Interviewer: The target is the relaxosome protein TraM from Arsenophonus.

Target sequence: MKEQNIHRMTLTIPFTILHLIDEIINEKLKDGENKSTANRTAIALDMLKIGARVLKKKREEGGNQDVSLDEKLALIADSVLKTELRVDSMFEFANTKPQDIDQRMMNQYGYDVVKKKFSEVDYKVNYFFRQK

Starting minibinder sequence: SAEVERIMSIIRSLADQAKATDDPDKKHALGFQIFLQIFNAALEASPDEDEAVNAEVQRILKEVV

Modelled complex:
């Protein structure tokens, strides 16, 4: 009896993905599966089902929960660059004469100025470590 | 957040001490401590806290400066 809600589509599959599909087929055949379950159509459909599940979770949760090496390095770089900003500001403050400090507090050390500098660090870190 | 409120309480206390002194060296040291706490607030505050924290810091700095 035929499913009435099955839709068919044609996909152009990159060679690297097709090679992976064939590798998986060969592994499954070695493990004792037969060709009715270990074939290109079956494996491609499994990949689509897994991909659909992953994409649905990402939309619901707003991202991957695992911390990659790139993300770990980005967190370190973010902390180092913000620490550098703090150290540079400490040297500048220490070298500022007391009579000049009031105007510099308003112009250089306000919350919005510090936060803008952090945003520039965030942009740089995202560009270097998180953009593919 | 509770940590941001703690930091803002420290900034207010430092600002009160800075207003209470005429010693320029003590005022400079207190200003340095206020700046370090502003930096800590910027690290801790989430984006939805930014407007409120910025407004309070600006108010405090105008009273000291």
């Amino acid at each position: 009896m035929k499913e009435q809600n099955i839709h068919r589509m044609t996909l152009t599959i990159p060679f690297t993905i097709l090679h992976l599909i064939d590798e998986i087929i060969n592994e499954k055949l070695k493990d004792g599966e037969n060709k009715s379950t270990a074939n290109r159509t079956a494996i491609a459909l499994d990949m689509l089902k897994i991909g659909a599940r992953v994409l649905k979770k990402k939309r619901e949760e707003g991202g991957n929960q695992d911390v990659s090496l790139d993300e770990k390095l980005a967190l370190i770089a973010d902390s180092v660059l913000k620490t550098e900003l703090r150290v540079d500001s400490m040297f500048e403050f220490a070298n500022t004469k007391p009579q000049d400090i009031d105007q510099r507090m308003m112009n250089q050390y306000g919350y919005d100025v510090v936060k803008k500098k952090f945003s520039e660090v965030d942009y740089k870190v995202n560009y270097f470590f998180r953009q593919k | 957040s509770a940590e941001v409120e703690r930091i803002m309480s420290i900034i207010r206390s430092l600002a009160d001490q800075a207003k209470a002194t005429d010693d320029p060296d003590k005022k400079h040291a207190l200003g340095f401590q206020i700046f370090l706490q502003i930096f800590n607030a910027a690290l801790e505050a989430s984006p939805d806290e930014d407007e409120a924290v910025n407004a309070e810091v600006q108010r405090i700095l105008k009273e000291v400066v």

Every structure and outcome here comes from a computational prediction, not from an experiment.

Is replacing the binder's phenylalanine 32 with valine predicted to improve on the starting design?

Designer: No, the two are roughly equal. Phe32, in the binder's second helix, rests against the target's Met90 and Phe93. The smaller valine reaches only Phe93, while nearby binder residues gain some contacts and lose others. The full ring seems dispensable here, but with nothing gained, the starting sequence remains the working design.

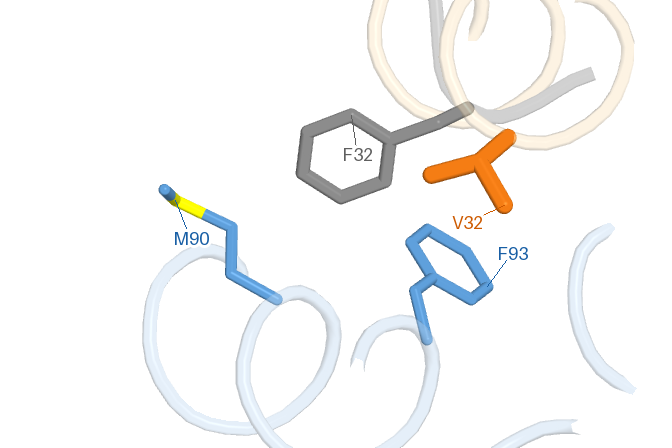
Phenylalanine 32 to valine, with the old side chain in gray, the new one in orange and the target's Met90 and Phe93 in blue. In every panel, a dashed line is a polar contact in that particular model; some don't hold up in repeat predictions, and the text doesn't count them.

Interviewer: Good or bad for predicted binding: leucine 43 to aspartate?

Designer: Good. Leu43, toward the end of the binder's second helix, lies against the target's Phe118. Aspartate keeps that contact and adds a salt bridge to the target's Arg86. A negative charge probably suits this spot because a positive side chain is within reach. The replacement joins the working design.

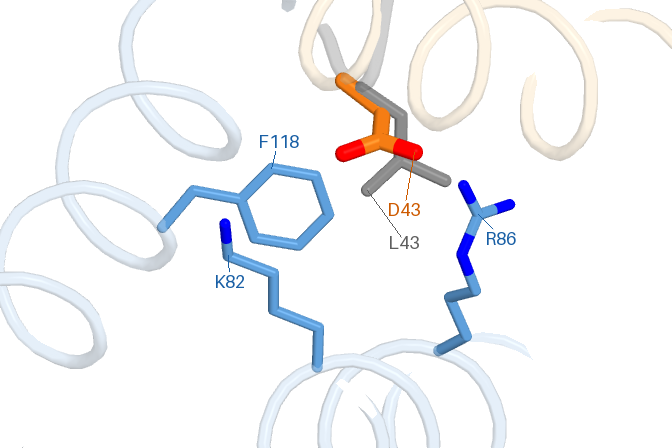
Leucine 43 to aspartate, beside the target's Lys82, Arg86 and Phe118.

Interviewer: Would you label glycine 31 to glutamine a gain, a loss or neutral for modelled binding?

Designer: A gain. With no side chain, the binder's Gly31 only grazes the target's Phe93. Glutamine extends from the second helix to meet both Phe93 and Met106, and the backbone of the binder's Leu61 picks up a hydrogen bond to the target's Gln103. Filling empty space is a likely reason, and glutamine also generally favors a helix more than glycine does. It is carried forward.

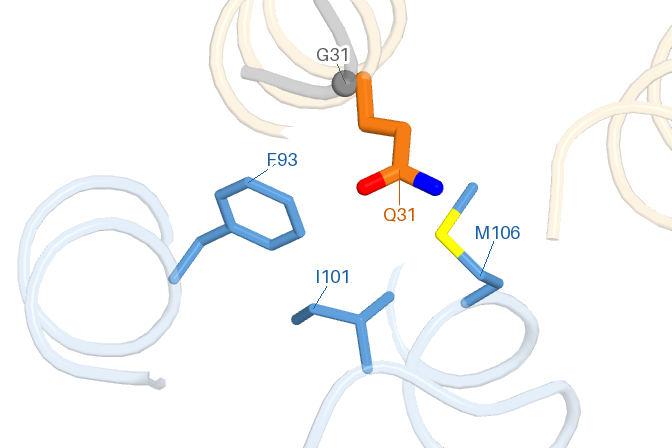
Glycine 31 to glutamine, with the target's Phe93, Ile101 and Met106.

Interviewer: Is any binding benefit expected from leucine 36 to asparagine?

Designer: Yes, a predicted benefit. Leu36, in the binder's second helix, touches the target's Met90. Asparagine preserves that contact and hydrogen bonds to the target's Arg86 through both its side chain and its backbone. Elsewhere, the binder's Phe32 gains the target's Ala94, while the binder's Asp43 leaves Phe118 and Leu61 loses its new bond.

Leucine's side chain offers arginine no hydrogen bond partner, so the amide plausibly fits this partly polar patch better. Asn36 stays in the working design.

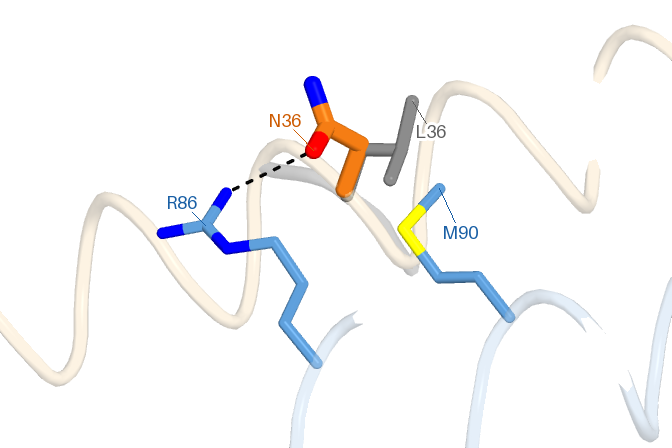
Leucine 36 to asparagine, next to the target's Arg86 and Met90.

Interviewer: Is proline 24 to tryptophan predicted to bind worse than the working design?

Designer: No, they're comparable. Pro24, near the start of the binder's second helix, just brushes the target's Pro98. Tryptophan lies against both Pro98 and Gln99, but extra contact at this edge of the interface appears to count for little. Proline stays.

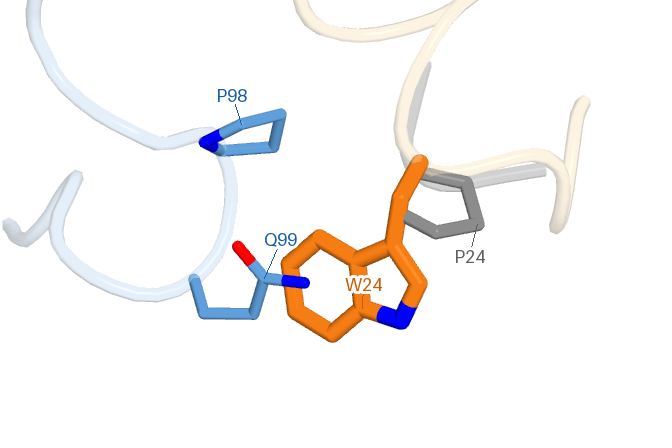
Proline 24 to tryptophan, near the target's Pro98 and Gln99.

Interviewer: Does isoleucine 38 to alanine strengthen binding in the prediction?

Designer: No, predicted binding gets far weaker. Ile38, in the binder's second helix, presses against the target's Tyr111, which alanine can hardly reach. The binder's Asp43 gains a salt bridge to the target's Lys82 and contact with Phe118, without making up the difference. Removing the branched hydrocarbon probably leaves a gap beside the tyrosine ring, and the working design keeps isoleucine.

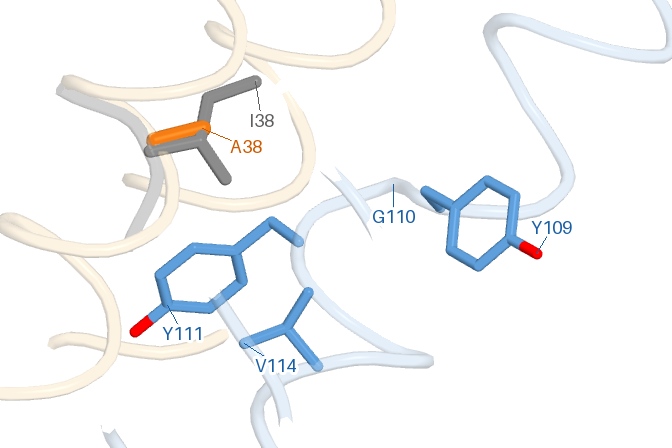
Isoleucine 38 to alanine, with the target's Tyr109, Gly110, Tyr111 and Val114.

Interviewer: At the same position, is isoleucine 38 to histidine a predicted improvement?

Designer: No, a large step backward. Histidine still meets the target's Tyr111 and even hydrogen bonds to the backbone of Tyr109. Among other shifts, though, the binder's His28 loses its bond to the target's Phe93 backbone, and the binder's Gln31 loses contact with Met106.

Together with alanine, this suggests that the site needs isoleucine's shape and nonpolar bulk, which neither a methyl group nor a flat, polar ring supplies. Ile38 remains.

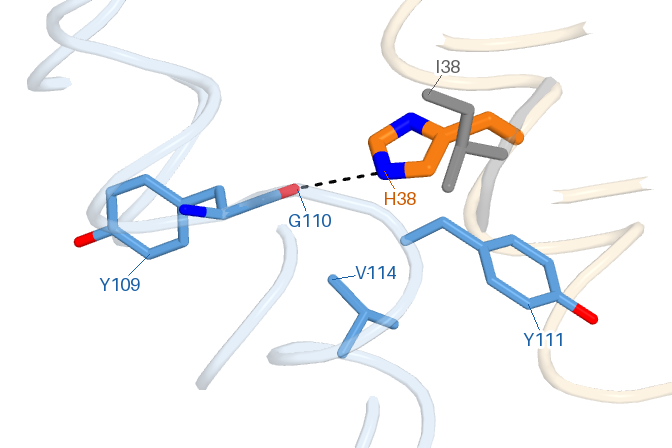
Isoleucine 38 to histidine, with the target's Tyr109, Gly110, Tyr111 and Val114.

Interviewer: Is valine 53 to isoleucine good or bad for computed binding?

Designer: Neither. From the binder's third helix, either side chain touches the target's Tyr111. The added carbon finds no new partner, and the binder's neighboring Asn54 loses its own contact with that tyrosine. This step leaves the working design unchanged.

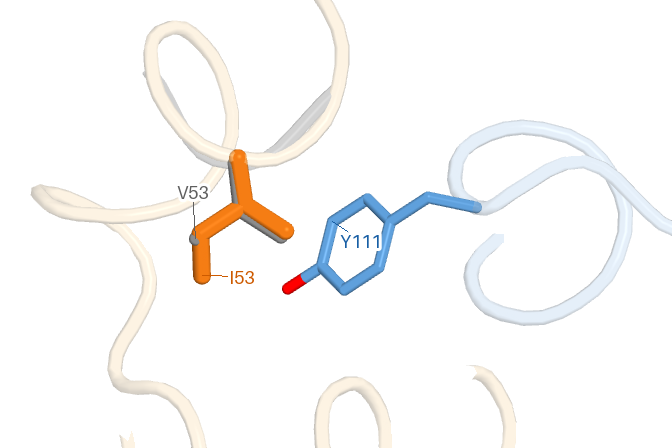
Valine 53 to isoleucine, beside the target's Tyr111.

Interviewer: Gain, loss or neutral for predicted binding: alanine 41 to leucine?

Designer: Neutral. Ala41, in the binder's second helix, already touches the target's Tyr111, and leucine does the same without reaching anything else. The position seems to tolerate more bulk without rewarding it, so alanine is retained.

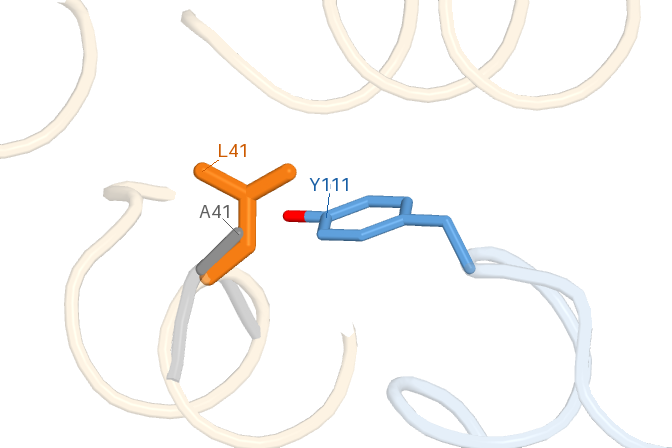
Alanine 41 to leucine, beside the target's Tyr111.

Interviewer: Any binding benefit from aspartate 50 to leucine?

Designer: None. It's a predicted liability. Asp50, in the binder's third helix, hydrogen bonds to the target's Tyr111 and forms a salt bridge with Lys115. Leucine sits against both residues but can make neither polar interaction. That loss probably explains the result, and a new contact between the binder's Ala45 and the tyrosine does not offset it. Aspartate stays.

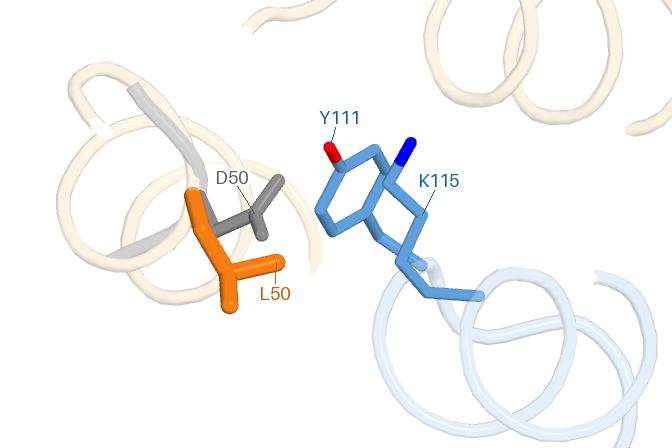
Aspartate 50 to leucine, with the target's Tyr111 and Lys115.

Interviewer: Is histidine 28 to phenylalanine expected to bind worse than the working design?

Designer: Yes, worse. His28, in the binder's second helix, nestles among the target's Phe93, Ala94, Pro98 and Ile101, and hydrogen bonds to the backbone of Phe93 and Thr96. Phenylalanine keeps the nonpolar contacts but has no ring nitrogens to make those bonds. The binder's Phe32 also loses touch with Ala94. The site appears to want a ring that can hydrogen bond, and histidine is kept.

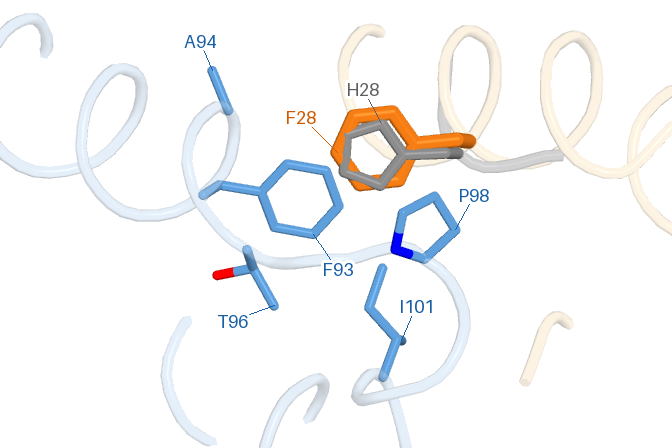
Histidine 28 to phenylalanine, among the target's Phe93, Ala94, Thr96, Pro98 and Ile101.

Interviewer: Does aspartate 25 to threonine strengthen modelled binding?

Designer: No, it stays about the same. Asp25, early in the binder's second helix, only skims the target's Pro98, and threonine makes no lasting contact with the target. There seems to be little to gain or lose here, and the replacement is not adopted.

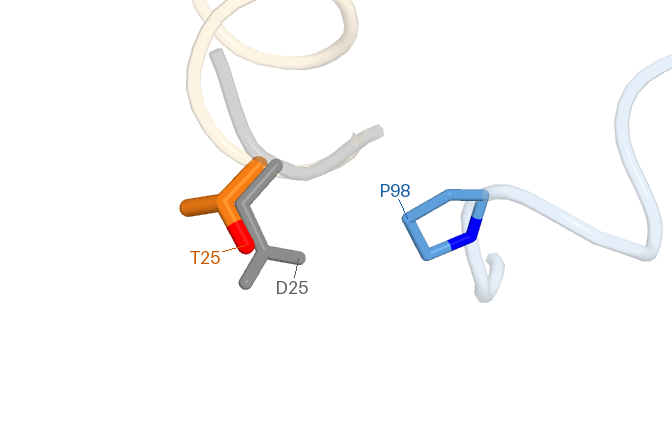
Aspartate 25 to threonine, near the target's Pro98.

Interviewer: Is asparagine 54 to glutamate predicted to improve on the working design?

Designer: No, they're roughly equal. Asn54, in the binder's third helix, touches the target's Tyr111 and Asp112 and hydrogen bonds to the Asp112 backbone. Glutamate gives up the bond and the tyrosine contact, and puts its negative charge close to that of Asp112. That sounds costly, so the contacts don't explain the even result. Asparagine stays.

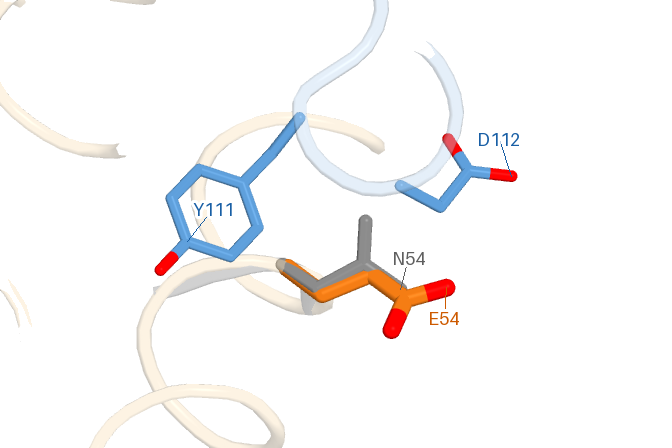
Asparagine 54 to glutamate, with the target's Tyr111 and Asp112.

Interviewer: And asparagine 54 to tyrosine, good or bad for predicted binding?

Designer: Bad. Tyrosine touches the target's Tyr111 and Asp112 but lacks the backbone hydrogen bond. Glutamate lacks it too without harm, so that alone cannot be the reason. Here the binder's Ala41 also loses the target's Tyr111, and its Leu61 loses Met106, although its Asp43 gains a salt bridge to Lys82. The bulky ring may disturb the surrounding fit, and it is set aside.

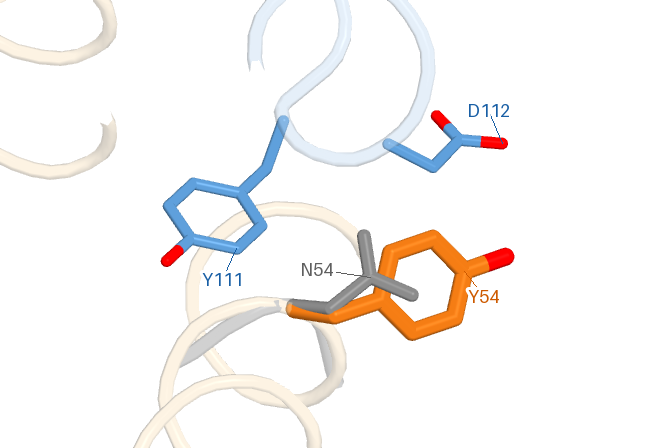
Asparagine 54 to tyrosine, with the target's Tyr111 and Asp112.

Interviewer: How would you label asparagine 54 to arginine: gain, loss or neutral?

Designer: A predicted loss. Arginine lies against the target's Tyr111 and Asp112, but it drops the backbone bond and forms no salt bridge with the aspartate, despite its opposite charge. As with tyrosine, the binder's Ala41 parts from Tyr111. Size may be the common thread, since the smaller glutamate is tolerated and spares that contact. The working design keeps Asn54.

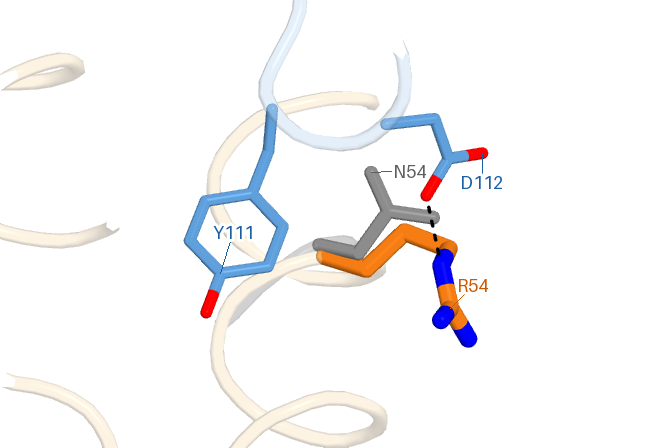
Asparagine 54 to arginine, with the target's Tyr111 and Asp112.

Interviewer: Is there any binding benefit from phenylalanine 35 to valine?

Designer: Yes, a predicted benefit. Phe35, in the binder's second helix, contacts the target's Phe93, Met106 and Tyr109. Valine keeps both aromatic partners and lets go of Met106, while the backbone of the binder's Leu61 regains its hydrogen bond to the target's Gln103. Perhaps the smaller side chain lets the two surfaces settle together more comfortably. The replacement is carried forward.

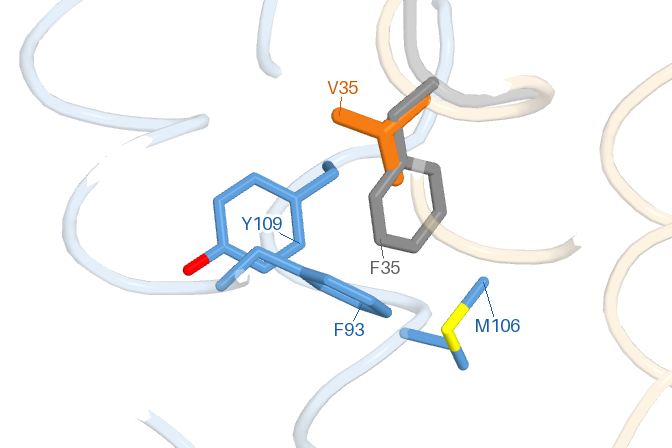
Phenylalanine 35 to valine, with the target's Phe93, Met106 and Tyr109.

Interviewer: Which design comes out best overall?

Designer: The one combining leucine 43 to aspartate, glycine 31 to glutamine, leucine 36 to asparagine and phenylalanine 35 to valine. It is predicted to bind far better than the start, and its interface is modelled with confidence.

Its sequence: SAEVERIMSIIRSLADQAKATDDPDKKHALQFQIVNQIFNAADEASPDEDEAVNAEVQRILKEVV

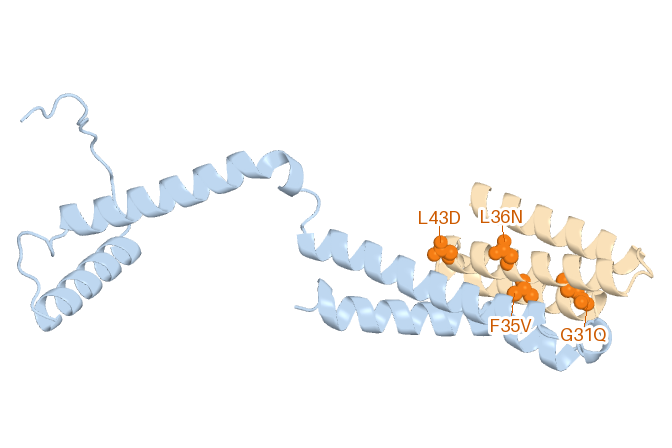
The whole final complex, with the target in pale blue, the binder in pale orange and the side chains that differ from the start as orange spheres.

Interviewer: So what does this target want from a binder?

Designer: The predictions favor a close fit around the target's Tyr111. On the binder, that means branched, nonpolar Ile38, along with Asp50 to bond to the tyrosine and pair with Lys115. The binder's Ala41, Ala42, Val53, Asn54 and Val57 complete that surround.

Around the target's Phe93, they favor a hydrogen-bonding histidine at binder position 28, glutamine's reach at 31 and a compact valine at 35. Near the target's Arg86, they favor polar partners: the binder's Asn36 bonds to it alongside Asn40, and aspartate is preferred to leucine at 43, though its salt bridge is not among the final contacts. The binder's Phe39 spans a broad patch including the target's Leu85, Val114 and Phe118, but no step tests it.

The predictions argue against alanine or histidine at binder position 38, nonpolar substitutes for His28 or Asp50, and very large side chains at 54. Extra bulk at 24, 41 or 53 brings no expected benefit.